# Intracellular protease 1 and a 74-residue minibinder, mutation by mutation

The target is intracellular protease 1 from Euryarchaeota, shown here as a sequence that may be one domain of the full protein.

Target sequence: MVCILMWVAQEGFRDEELFIPQSIFEEKGYTVTVVSHNEGTAWSKFGKIIEVQGIEDINLEDYDVFLLVGGPGTFNLSDDKTLHTYLKEAEKKLPLFGGICYAPNIMARSGVLKGKKATVWGGPDIFEKKGVIFESKDVVKDGNIITANGPDAALNWAKEITKYIECELKK

Starting minibinder: MTQREVLERILASPLLKEFDRGFIRVLLRFLAGEFTAEDREFVRDYLEAERAHPEMVVYVPDPAFLEALRRRIQ

This is the structural model for those sequences.
């Protein structure tokens, strides 16, 4: 059973970047766990309220995939130490890792994209400083890292993740 | 959940920034029929901030609500 962990900001995560991939993943029979900094509720930019687990109650080794959802609330987590710690551990321990929209900026800031090709919402900003190779595409895959540049890419991002899972992880 | 219930739940968040919190309060006043001239001006500022910097604005009401707001600030 493939287990996917999706991290959302507690406040103002981008709707399409969670709900579209989650639907695709669950249709494939993957388990999706939605997590944030604190257990309880999270709310999206467009006012959807969901229940989330707290990251401190998660054992990353129970998961195959770690995905960071974007949105304006995620932008506010750019230097969050807890998020950076979990990004580094996920990159180190999990077979598949990704982020969408603003998330690749945070991934770059944390150091996990050094030497990797990636895309991001709004252009490469910090990428050069952090040693990230920017590609101006909606979805970029570099090995086990899959990034996407915003909500319009959410479907294609989920499809690339699903393709990686079926081709590389389900054996 | 009603629109008012969603807004009240969002407003209860301790992590909400004051600019966004102010907007939620204005939306609650709008729903209650208590929309003021100062509220009209705040809505214009908030919508302009969202248009110019969508990455910095954490909440936008659904399109039907937005359209109703835009008619009231015209």
């Amino acid at each position: 059973m493939v287990c996917i962990l999706m991290w959302v900001a507690q406040e103002g995560f981008r709707d399409e970047e969670l709900f579209i991939p989650q639907s695709i993943f669950e249709e494939k029979g993957y388990t999706v766990t939605v997590v944030s900094h604190n257990e309880g509720t999270a709310w999206s930019k467009f006012g959807k309220i969901i229940e989330v687990q707290g990251i401190e109650d998660i054992n990353l080794e129970d998961y195959d995939v770690f995905l960071l959802v974007g949105g304006p609330g995620t932008f506010n987590l750019s230097d969050d130490k807890t998020l950076h710690t979990y990004l580094k551990e996920a990159e180190k321990k999990l077979p598949l890792f990704g982020g969408i929209c603003y998330a690749p900026n945070i991934m770059a800031r944390s150091g996990v994209l050094k030497g990797k090709k990636a895309t991001v919402w709004g252009g490469p900003d910090i990428f050069e400083k952090k040693g990230v190779i920017f590609e101006s595409k909606d979805v970029v895959k570099d090995g086990n890292i899959i990034t996407a540049n915003g909500p319009d890419a959410a479907l294609n991002w989920a499809k690339e993740i699903t393709k990686y899972i079926e081709c590389e992880l389900k054996k | 959940m009603t629109q008012r219930e969603v807004l009240e739940r969002i407003l209860a968040s301790p992590l909400l920034k004051e600019f966004d919190r102010g907007f939620i309060r204005v939306l609650l006043r709008f729903l209650a029929g208590e929309f003021t001239a100062e509220d009209r001006e705040f809505v214009r500022d908030y919508l302009e901030a969202e248009r110019a910097h969508p990455e910095m604005v954490v909440y936008v009401p659904d399109p039907a609500f937005l359209e109703a707001l835009r008619r009231r600030i015209q």

Binding was judged by computation alone, from modelled structures of the two proteins together and the scores given to their interfaces; nothing was measured.

## Trial 1: E50D

The first mutation, E50D in the binder's helix 3, scored above the parent, which here was the starting design. D50 became part of the new parent.

The starting design had no predicted pose reliable enough to read, so what E50 did at the interface is unknown. In the mutant, D50 formed a salt bridge with the target's K45. Aspartate and glutamate carry the same negative charge, and either could in principle pair with a lysine. The difference is length: aspartate is shorter by one carbon, which may have suited this spot better. With no reliable "before" picture, that remains a tentative reading.

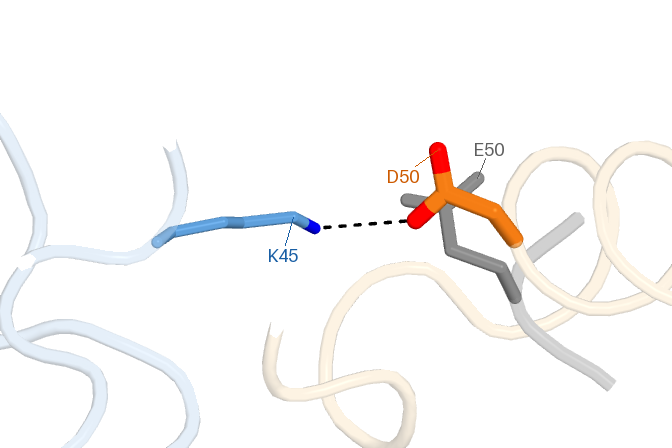
E50D beside the target's K45, with the old side chain in gray, the new one in orange and the target in blue. Dashes in these pictures mark polar contacts in a single prediction; the description keeps to bonds found in a majority of the models.

## Trial 2: E55M

E55M, in the loop after helix 3, also scored above its parent and was kept.

E55 had rested against two of the target's aromatic residues, F75 and W121. M55 still touched both and added contacts with G71 and P72. Elsewhere, the binder's S13 came to lie against the target's E11, and the binder's K17 formed a hydrogen bond with N76. The likely reason for the gain is polarity: a carboxylate prefers water to aromatic rings, whereas methionine is uncharged, flexible and at ease against a nonpolar surface.

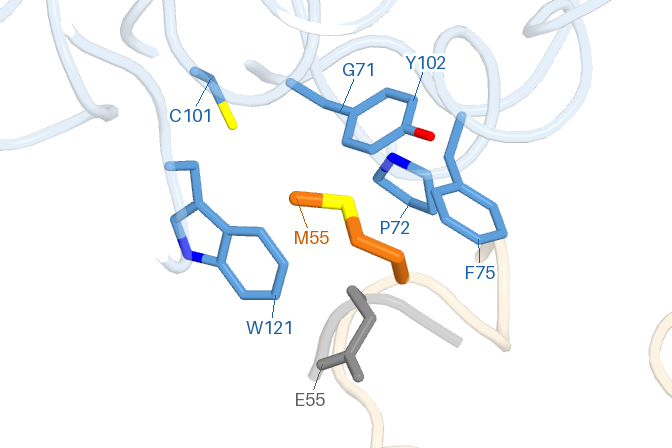
E55M among the target's G71, P72, F75, C101, Y102 and W121.

## Trial 3: L15N and V58F

This mutant carried two loop mutations, L15N and V58F. Together they scored above the parent, and both were retained.

At position 15 the contact hardly changed: leucine had touched the target's E11, and so did asparagine. Position 58 changed more. V58 had lain against W43 and P72, while F58 reached those two and also E11, G73 and N76. Around them, the binder's S13 exchanged its hydrogen bond with E11 for one with W43, and the backbone of V57 gained a hydrogen bond to K45.

Phenylalanine's larger, aromatic side chain plausibly offered more surface to this part of the target. Still, the mutations were made together, so the gain cannot be assigned to F58 alone.

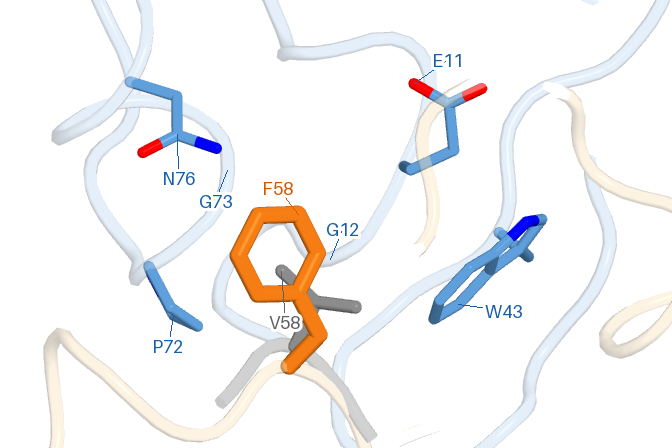
V58F with the target's E11, G12, W43, P72, G73 and N76.

## Trial 4: V6M and P14S

V6M, in helix 1, was paired with P14S, in the loop that follows. The mutant scored far below the parent, which stayed as it was.

V6 had made only light contact with the target's G47 and I49; M6 settled against G47 but lost I49. P14 had grazed E11, and S14 had no lasting contact with the target. The larger changes were at residues that had not been mutated. S13 gave up both its packing and its hydrogen bond with W43 and bonded to E11 instead, and M55 moved off F75.

Losing contact with two aromatic residues fits the large drop. Which mutation caused the shift is not something this pair can show.

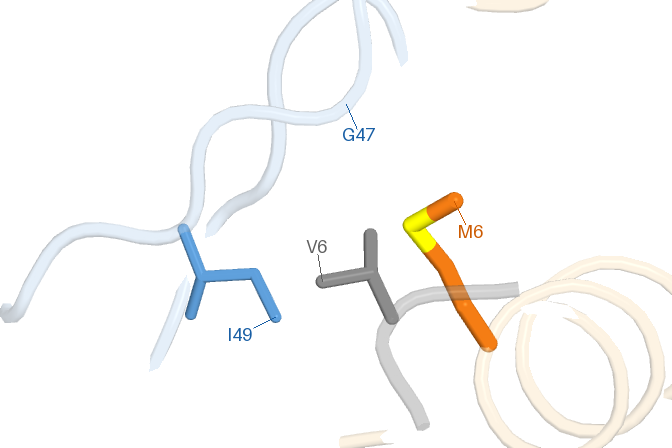
V6M near the target's G47 and I49.

## Trial 5: P54I and F58Y

Here P54I and F58Y were combined, both in the loop that runs along K45 and W43. The result was far below the parent, and neither mutation was adopted.

In the parent, P54 made a backbone hydrogen bond to K45 and lay against W121, while F58 covered E11, W43, P72, G73 and N76. The mutant had no dependable predicted pose, so its own contacts cannot be described. Tyrosine is phenylalanine with an added hydroxyl, and that polar group may have been awkward in a place where the plain ring had fitted closely. Isoleucine in place of proline could equally be to blame, and this trial does not separate them.

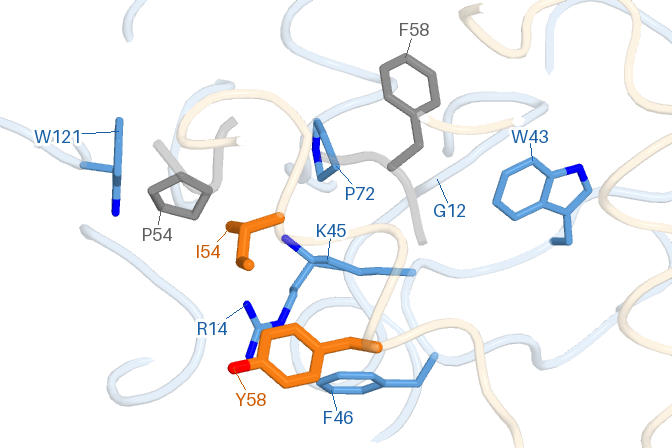
F58Y and P54I laid onto the earlier design's pose, with the target's G12, R14, W43, K45, F46, P72 and W121.

## Trial 6: N15Y and V57H

N15Y and V57H came next, again as a pair. They scored far below the parent and were dropped.

N15 had touched the target's E11, and V57 had contributed a hydrogen bond to K45 through its backbone. A histidine still has a backbone, so V57H did not remove the bonding group itself. No trustworthy pose was predicted for the mutant, however, so whether that bond survived is unknown. Size offers one possible reason: tyrosine is much bulkier than asparagine and may not have fitted beside E11. The role of H57 remains open.

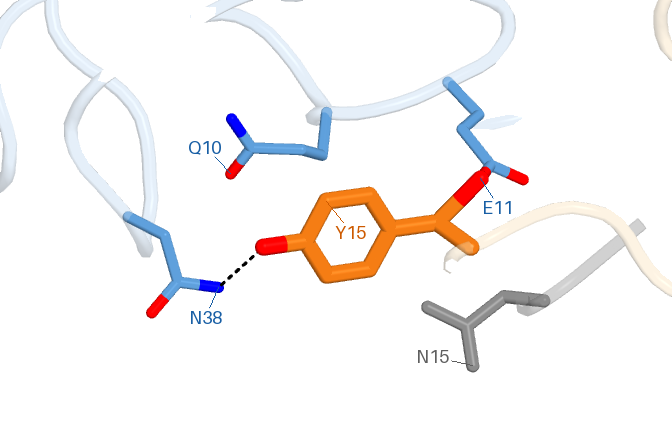
N15Y near the target's Q10, E11 and N38.

## Trial 7: N15A and Y59E

Position 15 was changed again, this time to alanine, together with Y59E. This mutant too landed far below its parent, which was left unchanged.

N15 had been in contact with E11, and Y59 had lain against G47. Once more, the model gave no pose firm enough to show what replaced those contacts. Y59E swapped a broad aromatic ring for a charged side chain, which may have cost packing near G47. N15A also trimmed a side chain that touched the target, so the blame cannot be divided.

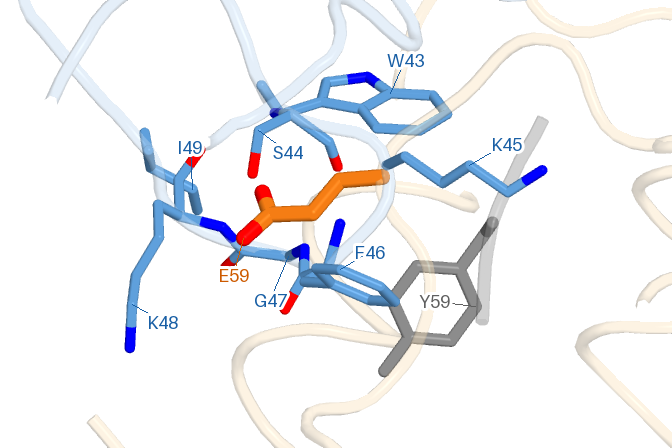
Y59E laid onto the earlier design's pose, with the target's W43, S44, K45, F46, G47, K48 and I49.

## Trial 8: K17P and D62E

K17P and D62E, both in loops, scored above the parent as a pair. Both were carried forward.

The contacts do not explain this. K17 had made slight contact with the target's N76, and D62 had brushed F46. After the mutations, neither P17 nor E62 held a steady contact with the target. D62E kept the negative charge and added one carbon; K17P removed a positive charge and introduced a more rigid residue. Any benefit may have come from within the binder, but the interface gives no direct evidence of that, and the two effects were not separated.

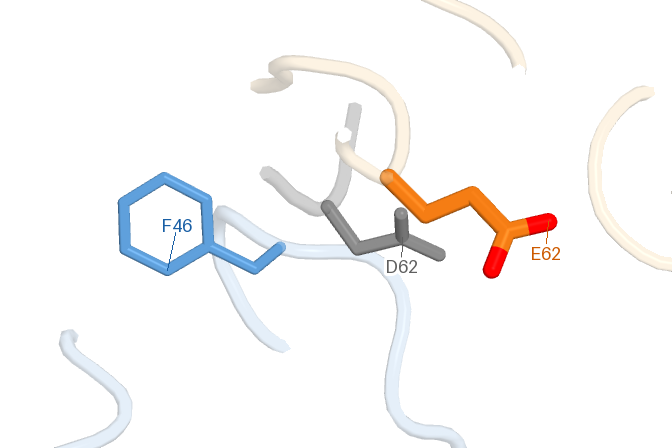
D62E near the target's F46.

## Trial 9: P54L

P54L was tested alone. It fell far below the parent and was not kept.

P54 had made its backbone hydrogen bond to K45 and lain against W121. With leucine there, no reliable pose was predicted. Leucine is nonpolar, so a loss of greasy character is a poor explanation. Proline's ring, however, restricts its own backbone, and losing that restraint may have unsettled the loop. Because this was a single mutation, the drop belongs to position 54.

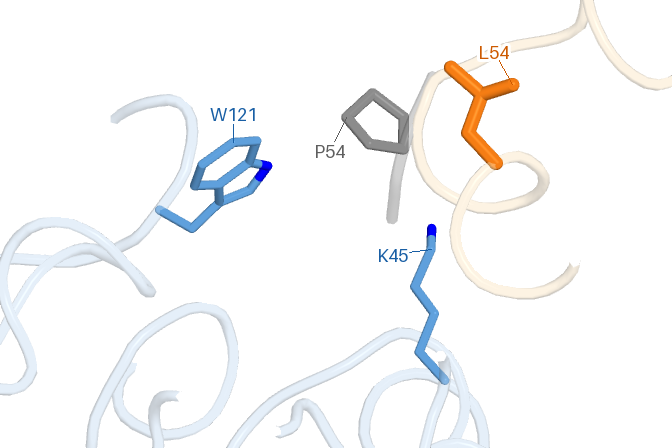
P54L laid onto the earlier design's pose, with the target's K45 and W121.

## Trial 10: L16E

L16E, in the loop after helix 1, gave another mutant far below its parent, and L16 was restored.

L16 had lain against the target's W43. No dependable pose came back for the mutant. The inference is simple: leucine is nonpolar and suits a large aromatic neighbor, whereas glutamate brings a negative charge that would rather stay in water.

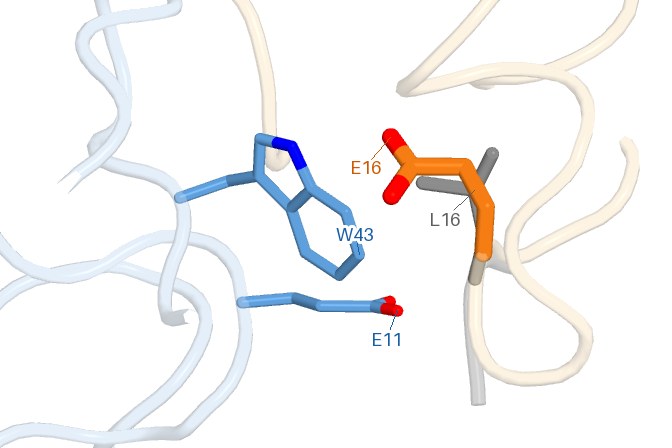
L16E near the target's E11 and W43.

## Trial 11: D50L

The mutation D50L returned to the residue changed in the first trial. It scored above the parent, and L50 was taken forward.

This is a useful surprise. D50 had formed a salt bridge with K45, and L50 had no steady contact with the target at all. Nearby, M55 gave up G71, P72 and C101 but gained P151, and the binder's V60 came to rest against K45. These exchanges do not clearly explain a better score. What the trial does show is that, in this background, the predicted interface did not depend on the salt bridge.

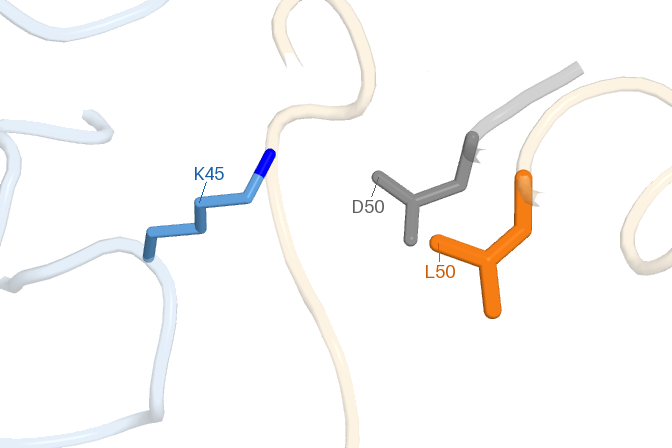
D50L beside the target's K45.

## Trial 12: L16T

L16T put a smaller, uncharged residue where glutamate had been tried. It too scored far below the parent and was set aside.

The contact at stake was again L16 against W43, and again the mutant had no trustworthy pose. Threonine carries no charge, so charge cannot be the whole story at this position. Both replacements were more polar than leucine, which suggests that W43 called for a nonpolar partner here.

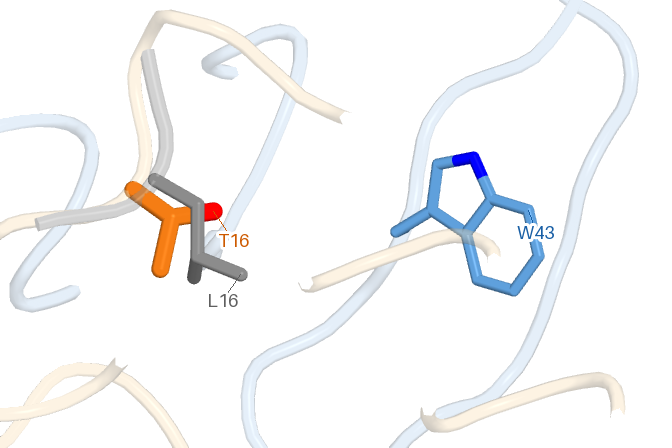
L16T near the target's W43.

## Trial 13: S13A

S13A removed little more than a hydroxyl group, yet the mutant scored far below the parent. S13 stayed.

S13 had touched both E11 and W43 and had also formed a hydrogen bond with W43. A13 kept the touching contacts but lost the bond, as expected for a side chain with no polar group. Other contacts shifted too. N15 gained a hydrogen bond to E11, but the binder's R9 lost its hydrogen bonds to T41, both to its backbone and to its side chain, and M55 moved off P151. The missing hydroxyl is the likeliest origin, though the drop may reflect all of these losses.

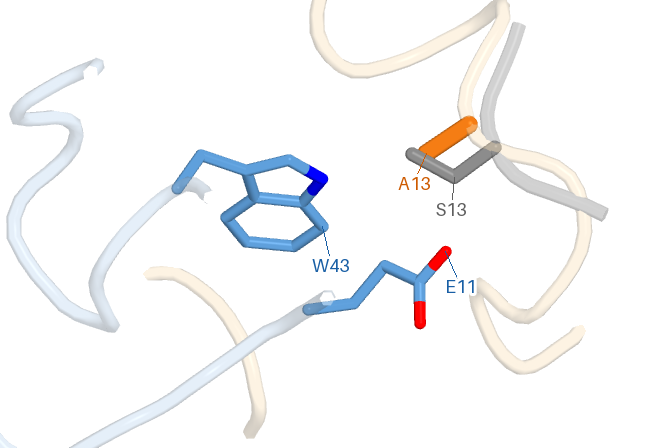
S13A near the target's E11 and W43.

## Trial 14: I10F

I10F, in helix 1, scored far below its parent and was not carried on.

I10 had lain against W43. The mutant yielded no reliable pose. Phenylalanine is also nonpolar, so polarity is not the issue; its greater bulk may simply not have fitted where isoleucine did.

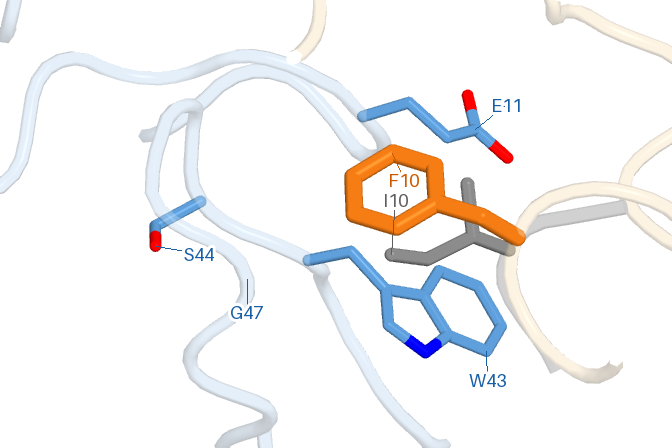
I10F near the target's E11, W43, S44 and G47.

## Trial 15: P54I

P54I, seen earlier alongside F58Y, was now tested alone. The score was again far below the parent, and P54 was kept.

This time there was a pose to read. I54 preserved the backbone hydrogen bond to K45, and N15 gained contact with E11, while M55 lost P151. Keeping the bond was therefore not enough. As with leucine, the loss of proline's restraint is a reasonable suspect, but the contacts explain only part of so large a drop.

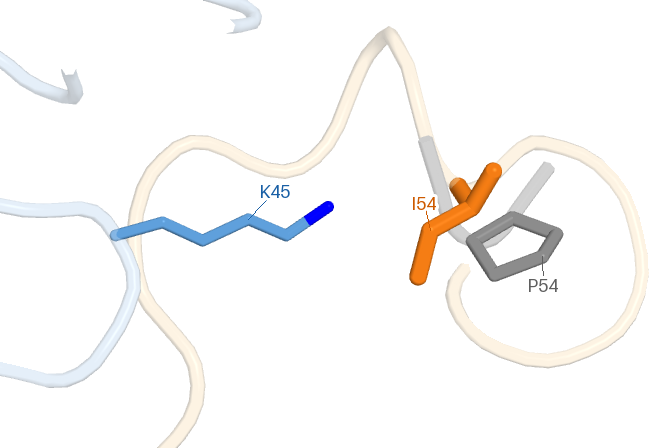
P54I beside the target's K45.

## The best design

The best design was the mutant from trial 11. It carried L15N, K17P, D50L, E55M, V58F and D62E, and scored far above the starting design, with a confidently predicted interface.

Final minibinder: MTQREVLERILASPNLPEFDRGFIRVLLRFLAGEFTAEDREFVRDYLEALRAHPMMVFYVPEPAFLEALRRRIQ

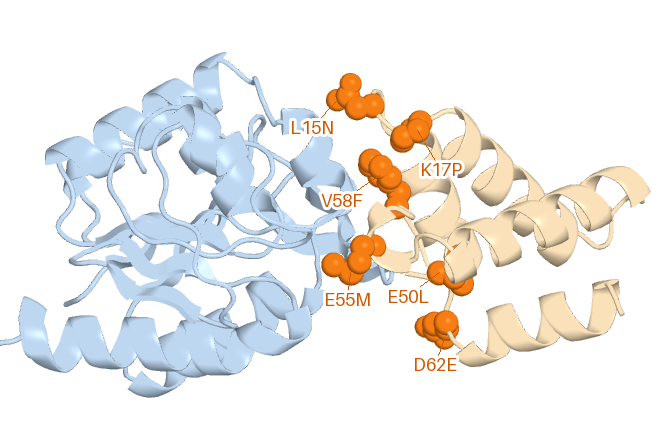
The whole final complex, with the target in pale blue, the binder in pale orange and the side chains that differ from the start as orange spheres.

## What this target wants from a binder

The predictions favor a nonpolar cluster around the target's W43. I10 and L16 both lie against it. Phenylalanine at 10 fared badly, as did glutamate and threonine at 16, so the advice is to keep the isoleucine and leucine. F58 spreads over W43, E11, P72 and G73; it arrived with L15N, and tyrosine there failed only alongside P54I, so the case for phenylalanine is good but not isolated.

Polar groups matter at a few points. S13 should keep its hydroxyl, which bonds with W43. R9 bonds with T41, although it was never mutated itself.

Along K45, the binder's loop works largely through its backbone, at P54, V57 and V60. Proline is favored at 54, since both leucine and isoleucine scored far lower. At 55, methionine is preferred to glutamate beside W121. Position 50 is more forgiving: the salt bridge to K45 could be given up for leucine without a penalty.

Some advice must stay tentative. Tyrosine and alanine at 15, histidine at 57, glutamate at 59, methionine at 6 and serine at 14 appeared only in poorly scoring pairs, so each is a risk rather than a proven fault. Above all, the predictions warn against placing charge or extra polarity against W43, and against disturbing the proline that leads into the K45 loop.